Side-chain preferences of a minibinder against a Corynebacterium DUF4240 family protein

Target sequence: MKDVFARFIALEDAIEDSPILDDYGKFLSNFFRFLENEIAPIAPHPDQMRHLVACARAFVAGNFSAEDLREEWSRYESTCVPNQKDDPHGYHCAIEACWCADIDFLSNNIPETLQDSYTSYILNGLFEITQDLSLCEKLYQYLS

Starting binder, 71 residues: GPTREELESELKFAEVQYKRMKKFHKQITEYYKAQGPDEGLQKPRQHTIDGAQYFIDKFESRAKEAKEKLA

Backbone model:
């Protein structure tokens, strides 16, 4: 049996070192595909999460304002983000959607000094959804 | 119950993740502070900070429990 914790750390390192991060447009496109295909279907409000991803795509394309994106996140948060204690699966699905409203993330403004810790935050959120490596492995596949 | 080897693996993982989440929490908090206030970004930024704090607390607790069981 593979050591789950050793594999988790290896995935963190592999994603942090991925050459896809040198092509941020491709990185975001594949990350959005991951959210649409792997997270939204298991989230409490799949269509609302897909809508938020579409807004983020439109923002990146220059067809949606930062203010409108913030308003869409506010609506999503207030109606689609469940209480963690009552529905931790749904809560962590929604937390991964926070990236769709993070203007700095979408604009490639996250500084290099954060790069080696940033991935750890994302992968811990994915691990919380399923309590195994399945979503972390899928993310790596989308970003490879 | 868990073996000694499983507890040692748990402790090591929890300590690594605690340090990584603590580093992320500090760096993202300082980054948001350096960018200055932005009323429209306050909520998603706070969600990220709170999420990192949740993982800090989680892994600190897991490390403490593993240490106590190994004692």
């Amino acid at each position: 049996m593979k050591d789950v914790f050793a594999r988790f750390i290896a995935l963190e390192d592999a994603i942090e070192d991925s050459p896809i991060l040198d092509d941020y447009g491709k990185f975001l496109s594949n990350f959005f595909r991951f959210l649409e295909n792997e997270i939204a279907p298991i989230a409490p409000h799949p269509d609302q999460m897909r809508h938020l991803v579409a807004c983020a795509r439109a923002f990146v394309a220059g067809n949606f304002s930062a203010e409108d994106l913030r308003e869409e996140w506010s609506r999503y948060e207030s109606t689609c983000v469940p209480n963690q204690k009552d529905d931790p699966h749904g809560y962590h699905c929604a937390i991964e959607a926070c990236w769709c409203a993070d203007i700095d993330f979408l604009s490639n403004n996250i500084p290099e000094t954060l790069q080696d810790s940033y991935t750890s935050y994302i992968l811990n959120g994915l691990f919380e959804i399923t309590q195994d490596l399945s979503l972390c492995e899928k993310l790596y596949q989308y970003l490879s | 119950g868990p073996t000694r080897e499983e507890l040692e693996s748990e402790l090591k993982f929890a300590e690594v993740q605690y340090k990584r989440m603590k580093k992320f929490h500090k760096q993202i908090t300082e980054y948001y502070k350096a960018q200055g206030p932005d009323e429209g970004l306050q909520k998603p930024r706070q969600h990220t900070i709170d999420g990192a704090q949740y993982f800090i607390d989680k892994f600190e607790s897991r490390a403490k429990e593993a240490k106590e069981k190994l004692a």

The site is mostly helical. Binder helix 1 runs from target F5, F8 and I9, past the acidic E12 and D13, to L114, Y118 and the loop around P111. Helix 2 covers target W73, C98, Y121 and E128. Every structure and outcome here is computed, not measured.

Each variant is compared with the baseline, the best design so far. Substituted positions belong to the binder, and the residues they contact belong to the target.

The first variant is F24->Q + F59->D. F24 lies against S117, Y118 and Y121, and F59 against N124. The takeaway is that predicted binding deteriorates sharply. The binder cannot be placed reliably, so there are no new contacts to read, though trading aromatic rings for polar groups plausibly costs buried surface.

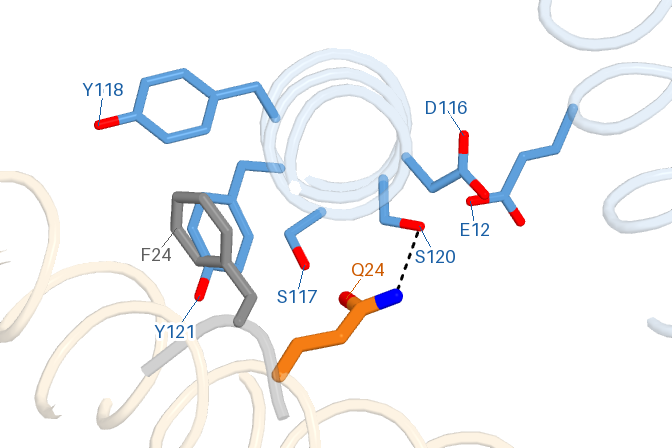
F24->Q near target S117, Y118 and Y121, with the old side chain gray, the new one orange and target residues blue. The close-ups each come from a single predicted structure, whose polar contacts are dashed; only those that persist from model to model count as bonds in the text.

In Y31->K + F55->S, Y31 starts against D104, I110, P111 and L114, and F55 against Y121, N124, G125 and E128. Modelled affinity worsens greatly. K31 forms a salt bridge with D104 but leaves I110 and L114, while S55 holds no lasting contact. The new charge pair apparently cannot replace the rings' packing.

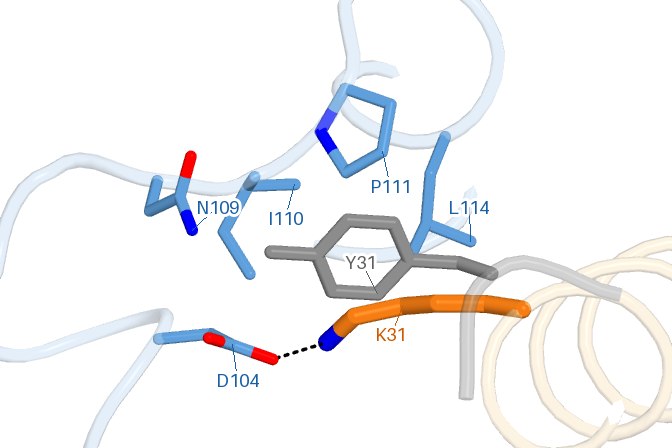
Y31->K beside target D104, I110, P111 and L114.

R20->D + Y54->W changes an arginine that pairs with E12 and D13 and a tyrosine that touches Q84 and H92 and hydrogen-bonds to E128. The pair is expected to weaken the complex severely. D20 puts a negative charge near E12, probably turning attraction into repulsion, and W54 touches only E128, without the hydrogen bond.

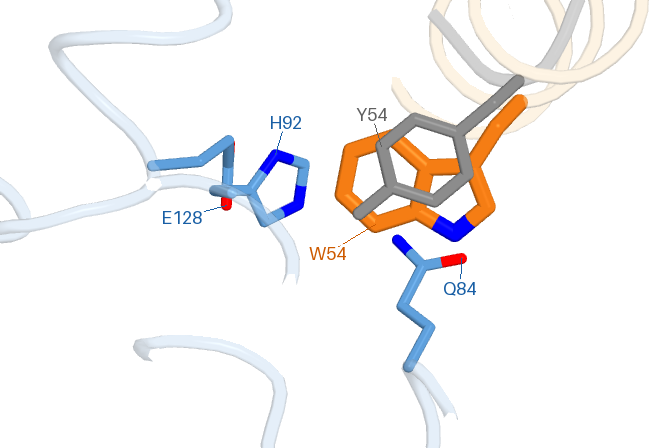
Y54->W with target Q84, H92 and E128.

Next is K23->D + F55->R. K23 only grazes S117, while F55 covers the patch around Y121 and G125. Binding probably deteriorates a great deal. No dependable binding mode emerges, leaving the cause open, although arginine, like serine earlier, may be a poor substitute for a flat nonpolar ring.

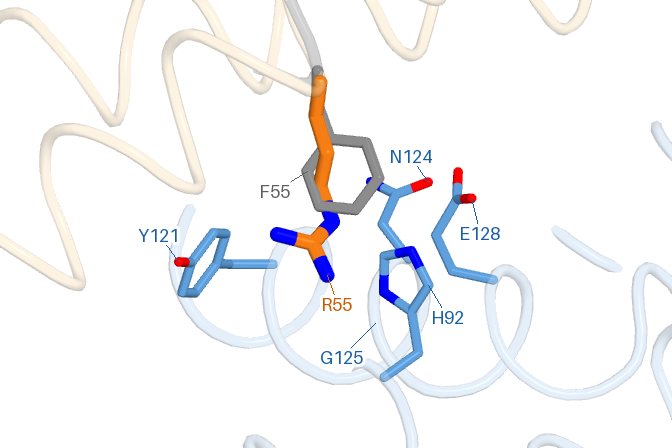
F55->R near target Y121, N124, G125 and E128.

R20->L + Y31->V replaces the partner of E12 and D13 and the ring spanning D104 to L114. Here predicted binding deteriorates. L20 keeps only S120 and V31 only P111, suggesting that hydrophobicity alone supplies neither the charge at 20 nor the reach at 31.

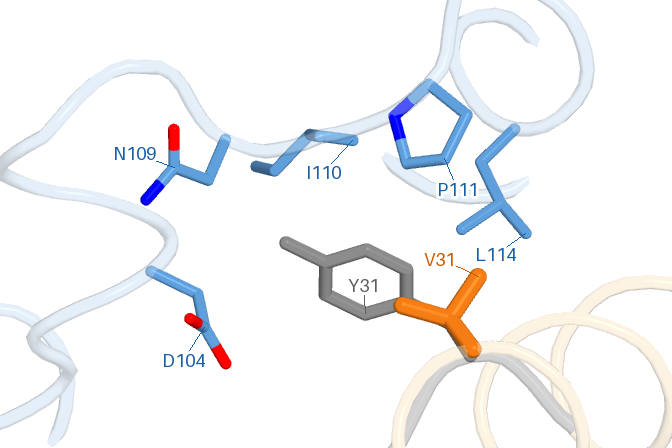
Y31->V facing target D104, I110, P111 and L114.

Y31->F + P44->L alters that same ring and a helix 2 proline that touches only W73. Computed affinity improves, and this becomes the baseline. F31 retains D104, P111 and L114, while L44 reaches beyond W73 to C98, A101 and D102. Leucine likely fills space that proline left empty and suits a helix better, but the two substitutions share the credit.

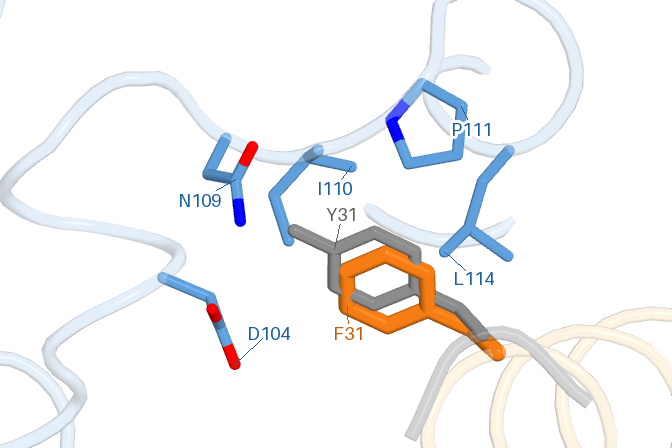
Y31->F among target D104, P111 and L114.

In H47->I + R62->Q, H47 currently hydrogen-bonds to Y91 and touches I95 and C98, and R62 only brushes F5. The change is expected to strengthen the complex, so both substitutions are carried forward. I47 nestles among W73, E77, A94, I95 and C98, while Q62 stays peripheral. A branched nonpolar side chain seems to suit this largely hydrophobic pocket, though it is not tested alone.

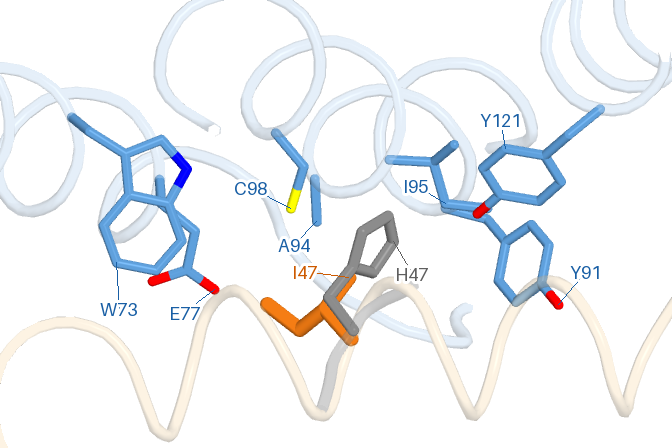
H47->I with target W73, E77, Y91, A94, I95 and C98.

F13->L + I28->E involves two nonpolar contacts, F13 with F5, F8 and I9, and I28 with L114 and Y118. Binding probably falls off steeply. L13 reaches only F5. E28 hydrogen-bonds to Y118 but sits near the similarly charged D102, so lost packing and repulsion may both contribute.

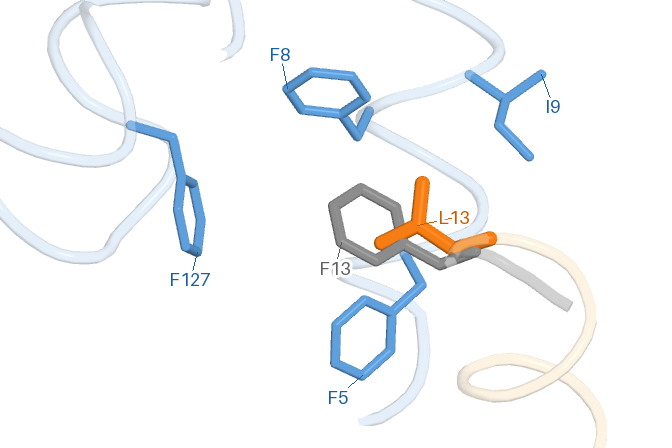
F13->L beside target F5, F8 and I9.

In F24->Q + L41->I, F24 now spans L114, S117, Y118 and Y121, and L41 rests on I103. The prediction is much weaker binding. Q24 gains a hydrogen bond to S117 but loses L114, binder Q27 loses its own bond to S117, and I41 shifts to R70. A polar bond appears to be poor compensation for the ring.

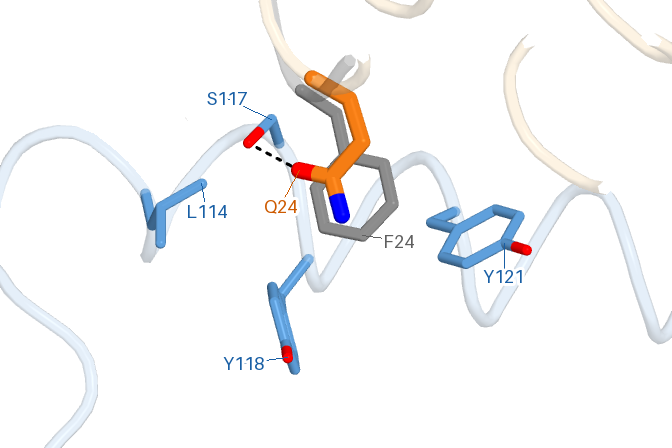
F24->Q with target L114, S117, Y118 and Y121.

L44->W + F59->I changes the leucine lying on W73, C98, A101 and D102 and the ring on N124. Modelled affinity worsens. W44 loses D102 and finds no new partner, and I59 hardly reaches N124. The extra bulk at 44 seems to buy nothing.

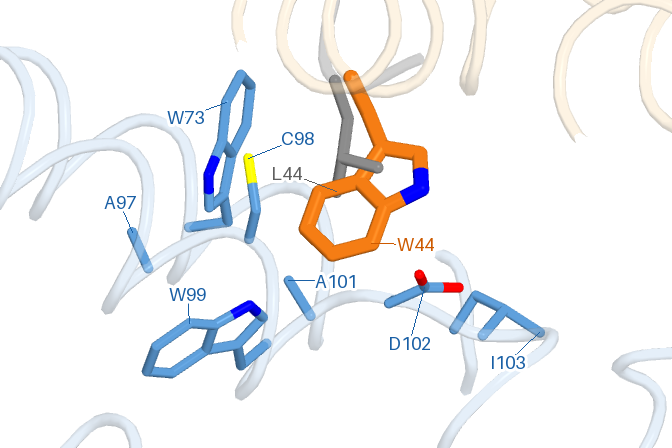
L44->W near target W73, C98, A101 and D102.

In Y32->R + L41->W, Y32 begins with a hydrogen bond to D102 and L41 against I103. This is expected to weaken the complex. Yet R32 forms salt bridges with D102 and D104, and W41 spreads over A66, R70, A101 and I103. These richer contacts do not explain the result.

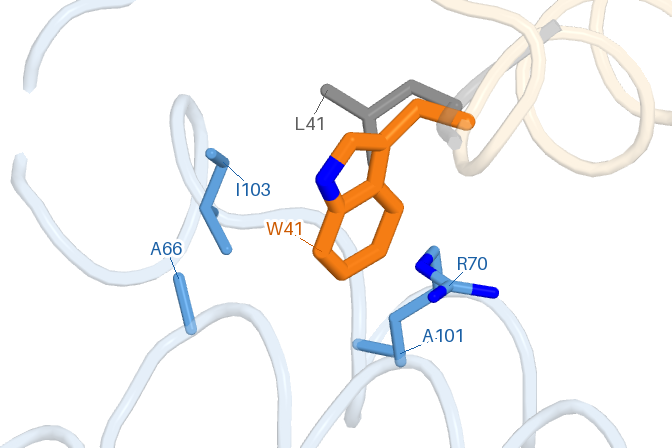
L41->W with target A66, R70, A101 and I103.

S9->E + F24->R replaces a hydrogen-bond partner of D3 and the ring beside Y118 and Y121. Binding probably deteriorates badly. E9 only skims K2 and F5. R24 bonds to the S117 backbone but gives up L114 and Y118, and binder I28 also loses Y118, which again suggests that this patch favors a nonpolar ring.

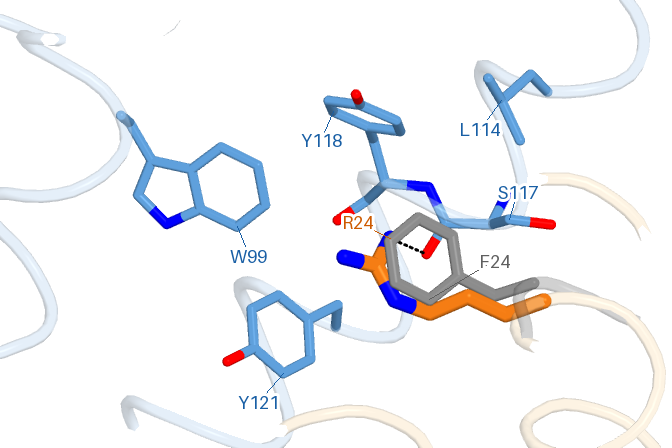
F24->R beside target L114, S117, Y118 and Y121.

I28->R + I47->M alters the isoleucine on L114 and Y118 and the one in the pocket between W73 and I95. The takeaway is weaker predicted binding. R28 trades its packing for a salt bridge with D102, and M47 loses E77 and A94. With either charge at 28 faring poorly, nonpolar contact may matter more there than pairing.

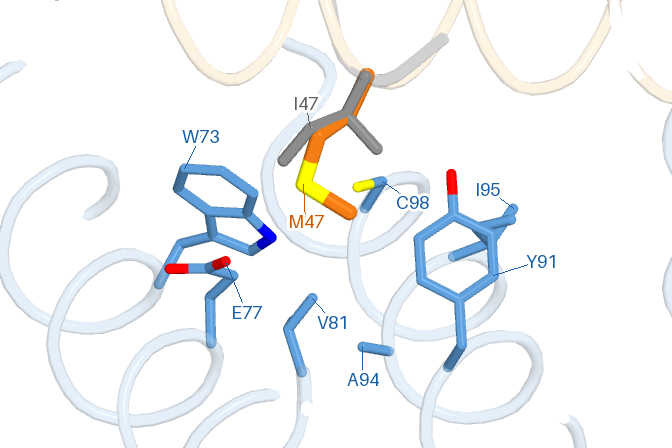
I47->M among target W73, E77, A94, I95 and C98.

In M21->S + I28->P, M21 starts against S120 and Y121, and I28 against L114 and Y118. Computed affinity drops. Neither new residue keeps a stable contact, and binder R20 swaps D13 for D116. Serine is probably too short, and proline may also distort helix 1.

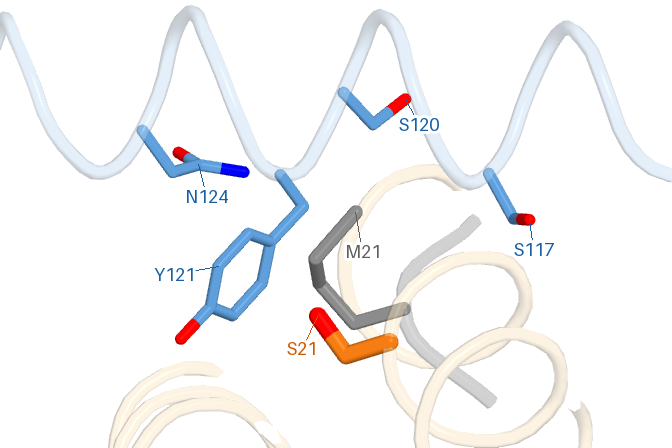
M21->S near target S120 and Y121.

F13->L + L44->K changes the ring on F5, F8 and I9 and the leucine beside W73 and C98. The complex is expected to weaken greatly. K44 keeps leucine's partners and adds a salt bridge with D102, whereas L13 again loses F8 and I9. That points toward position 13, though burying lysine's charge could also be costly.

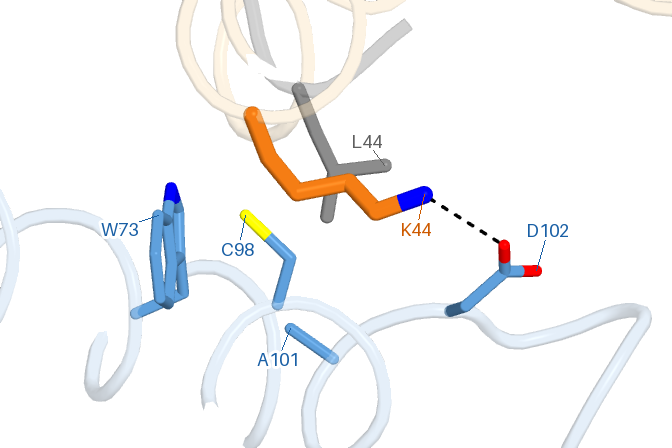
L44->K with target W73, C98, A101 and D102.

L44->W + Y54->F takes the same leucine together with Y54, which touches Y91 and hydrogen-bonds to E128. Binding probably deteriorates. W44 gains R70 but leaves C98 and D102, while F54 loses both Y91 and the hydrogen bond. Tryptophan may be too large at 44, and both replacements tried at 54 lack the hydroxyl that E128 seems to favor.

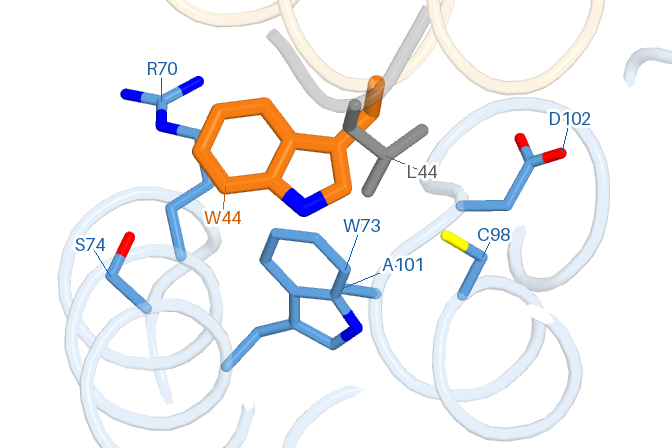
L44->W near target R70, W73, C98, A101 and D102.

R20->N + F24->Q replaces the arginine paired with E12 and D13 and the ring spanning L114 to Y121. Predicted affinity is far lower. N20 makes only glancing contacts, and Q24 bonds to S117 but loses L114 and Y121. Small neutral amides likely provide neither the charge nor the nonpolar surface needed.

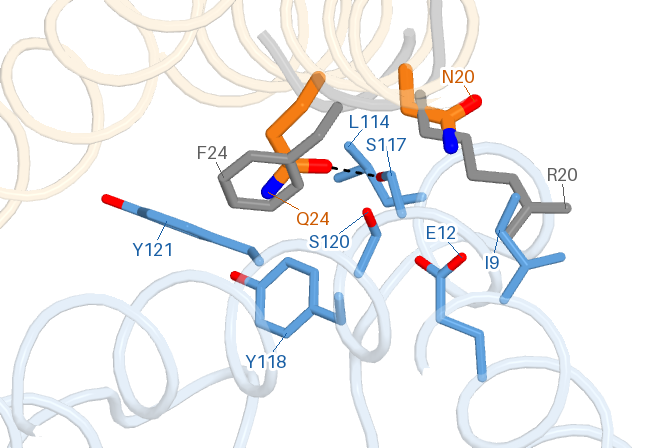
R20->N + F24->Q with target E12, L114, S117, Y118 and Y121.

In A52->V + K58->M, A52 sits at the fringe of Y121 and K58 forms a salt bridge with E128. This is expected to weaken the complex considerably. V52 now presses against Y121, and M58 still touches E128 but cannot pair with it. Either the lost charge or crowding at 52 could be responsible.

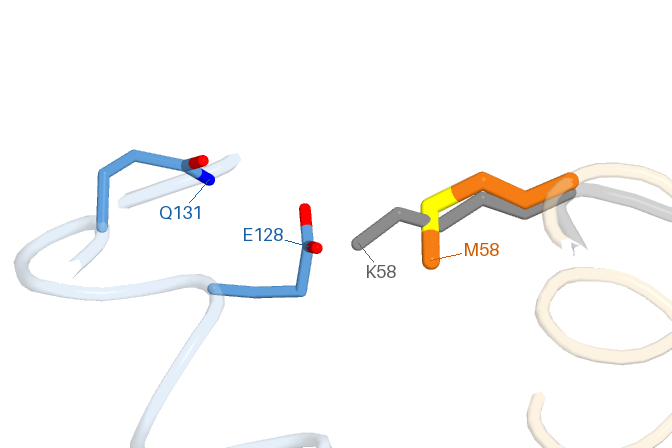
K58->M beside target E128 and Q131.

The best design overall carries Y31->F + P44->L + H47->I + R62->Q. It is predicted to bind far better than the start, with a confidently modelled interface.

Final binder: GPTREELESELKFAEVQYKRMKKFHKQITEFYKAQGPDEGLQKLRQITIDGAQYFIDKFESQAKEAKEKLA

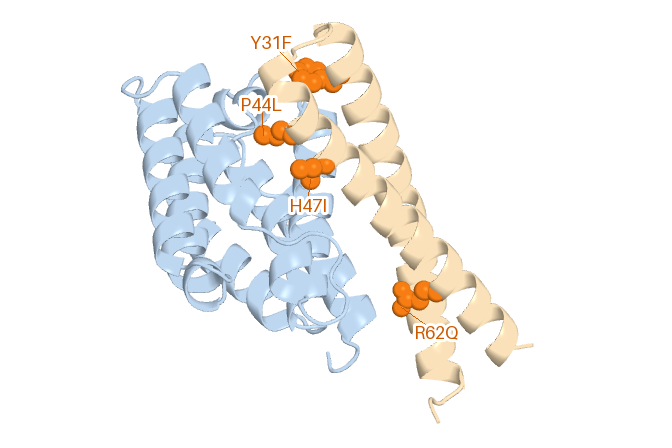
The final complex, with the target pale blue, the binder pale orange and side chains that differ from the start as orange spheres.

Substitutions were always paired, so single-position preferences are inferences. The predictions favor aromatic rings at binder F13 (on target F5, F8 and I9), F24 (on L114, Y118 and Y121), F31 (around P111) and F55 (on Y121 and G125). They favor medium-sized nonpolar side chains at binder L44 and I47, against target W73, I95 and C98, and at M21 and I28, against Y121 and Y118 respectively. The favored polar contacts face the target's acids: binder R20 with E12 and D13, and binder K58 and the Y54 hydroxyl with E128.

The predictions argue against shrinking those rings or making them polar, tryptophan at 44, proline at 28, and acidic side chains near target E12 or D102. They also discourage trading nonpolar packing for a new salt bridge or hydrogen bond, an exchange that repeatedly accompanies weaker predicted binding.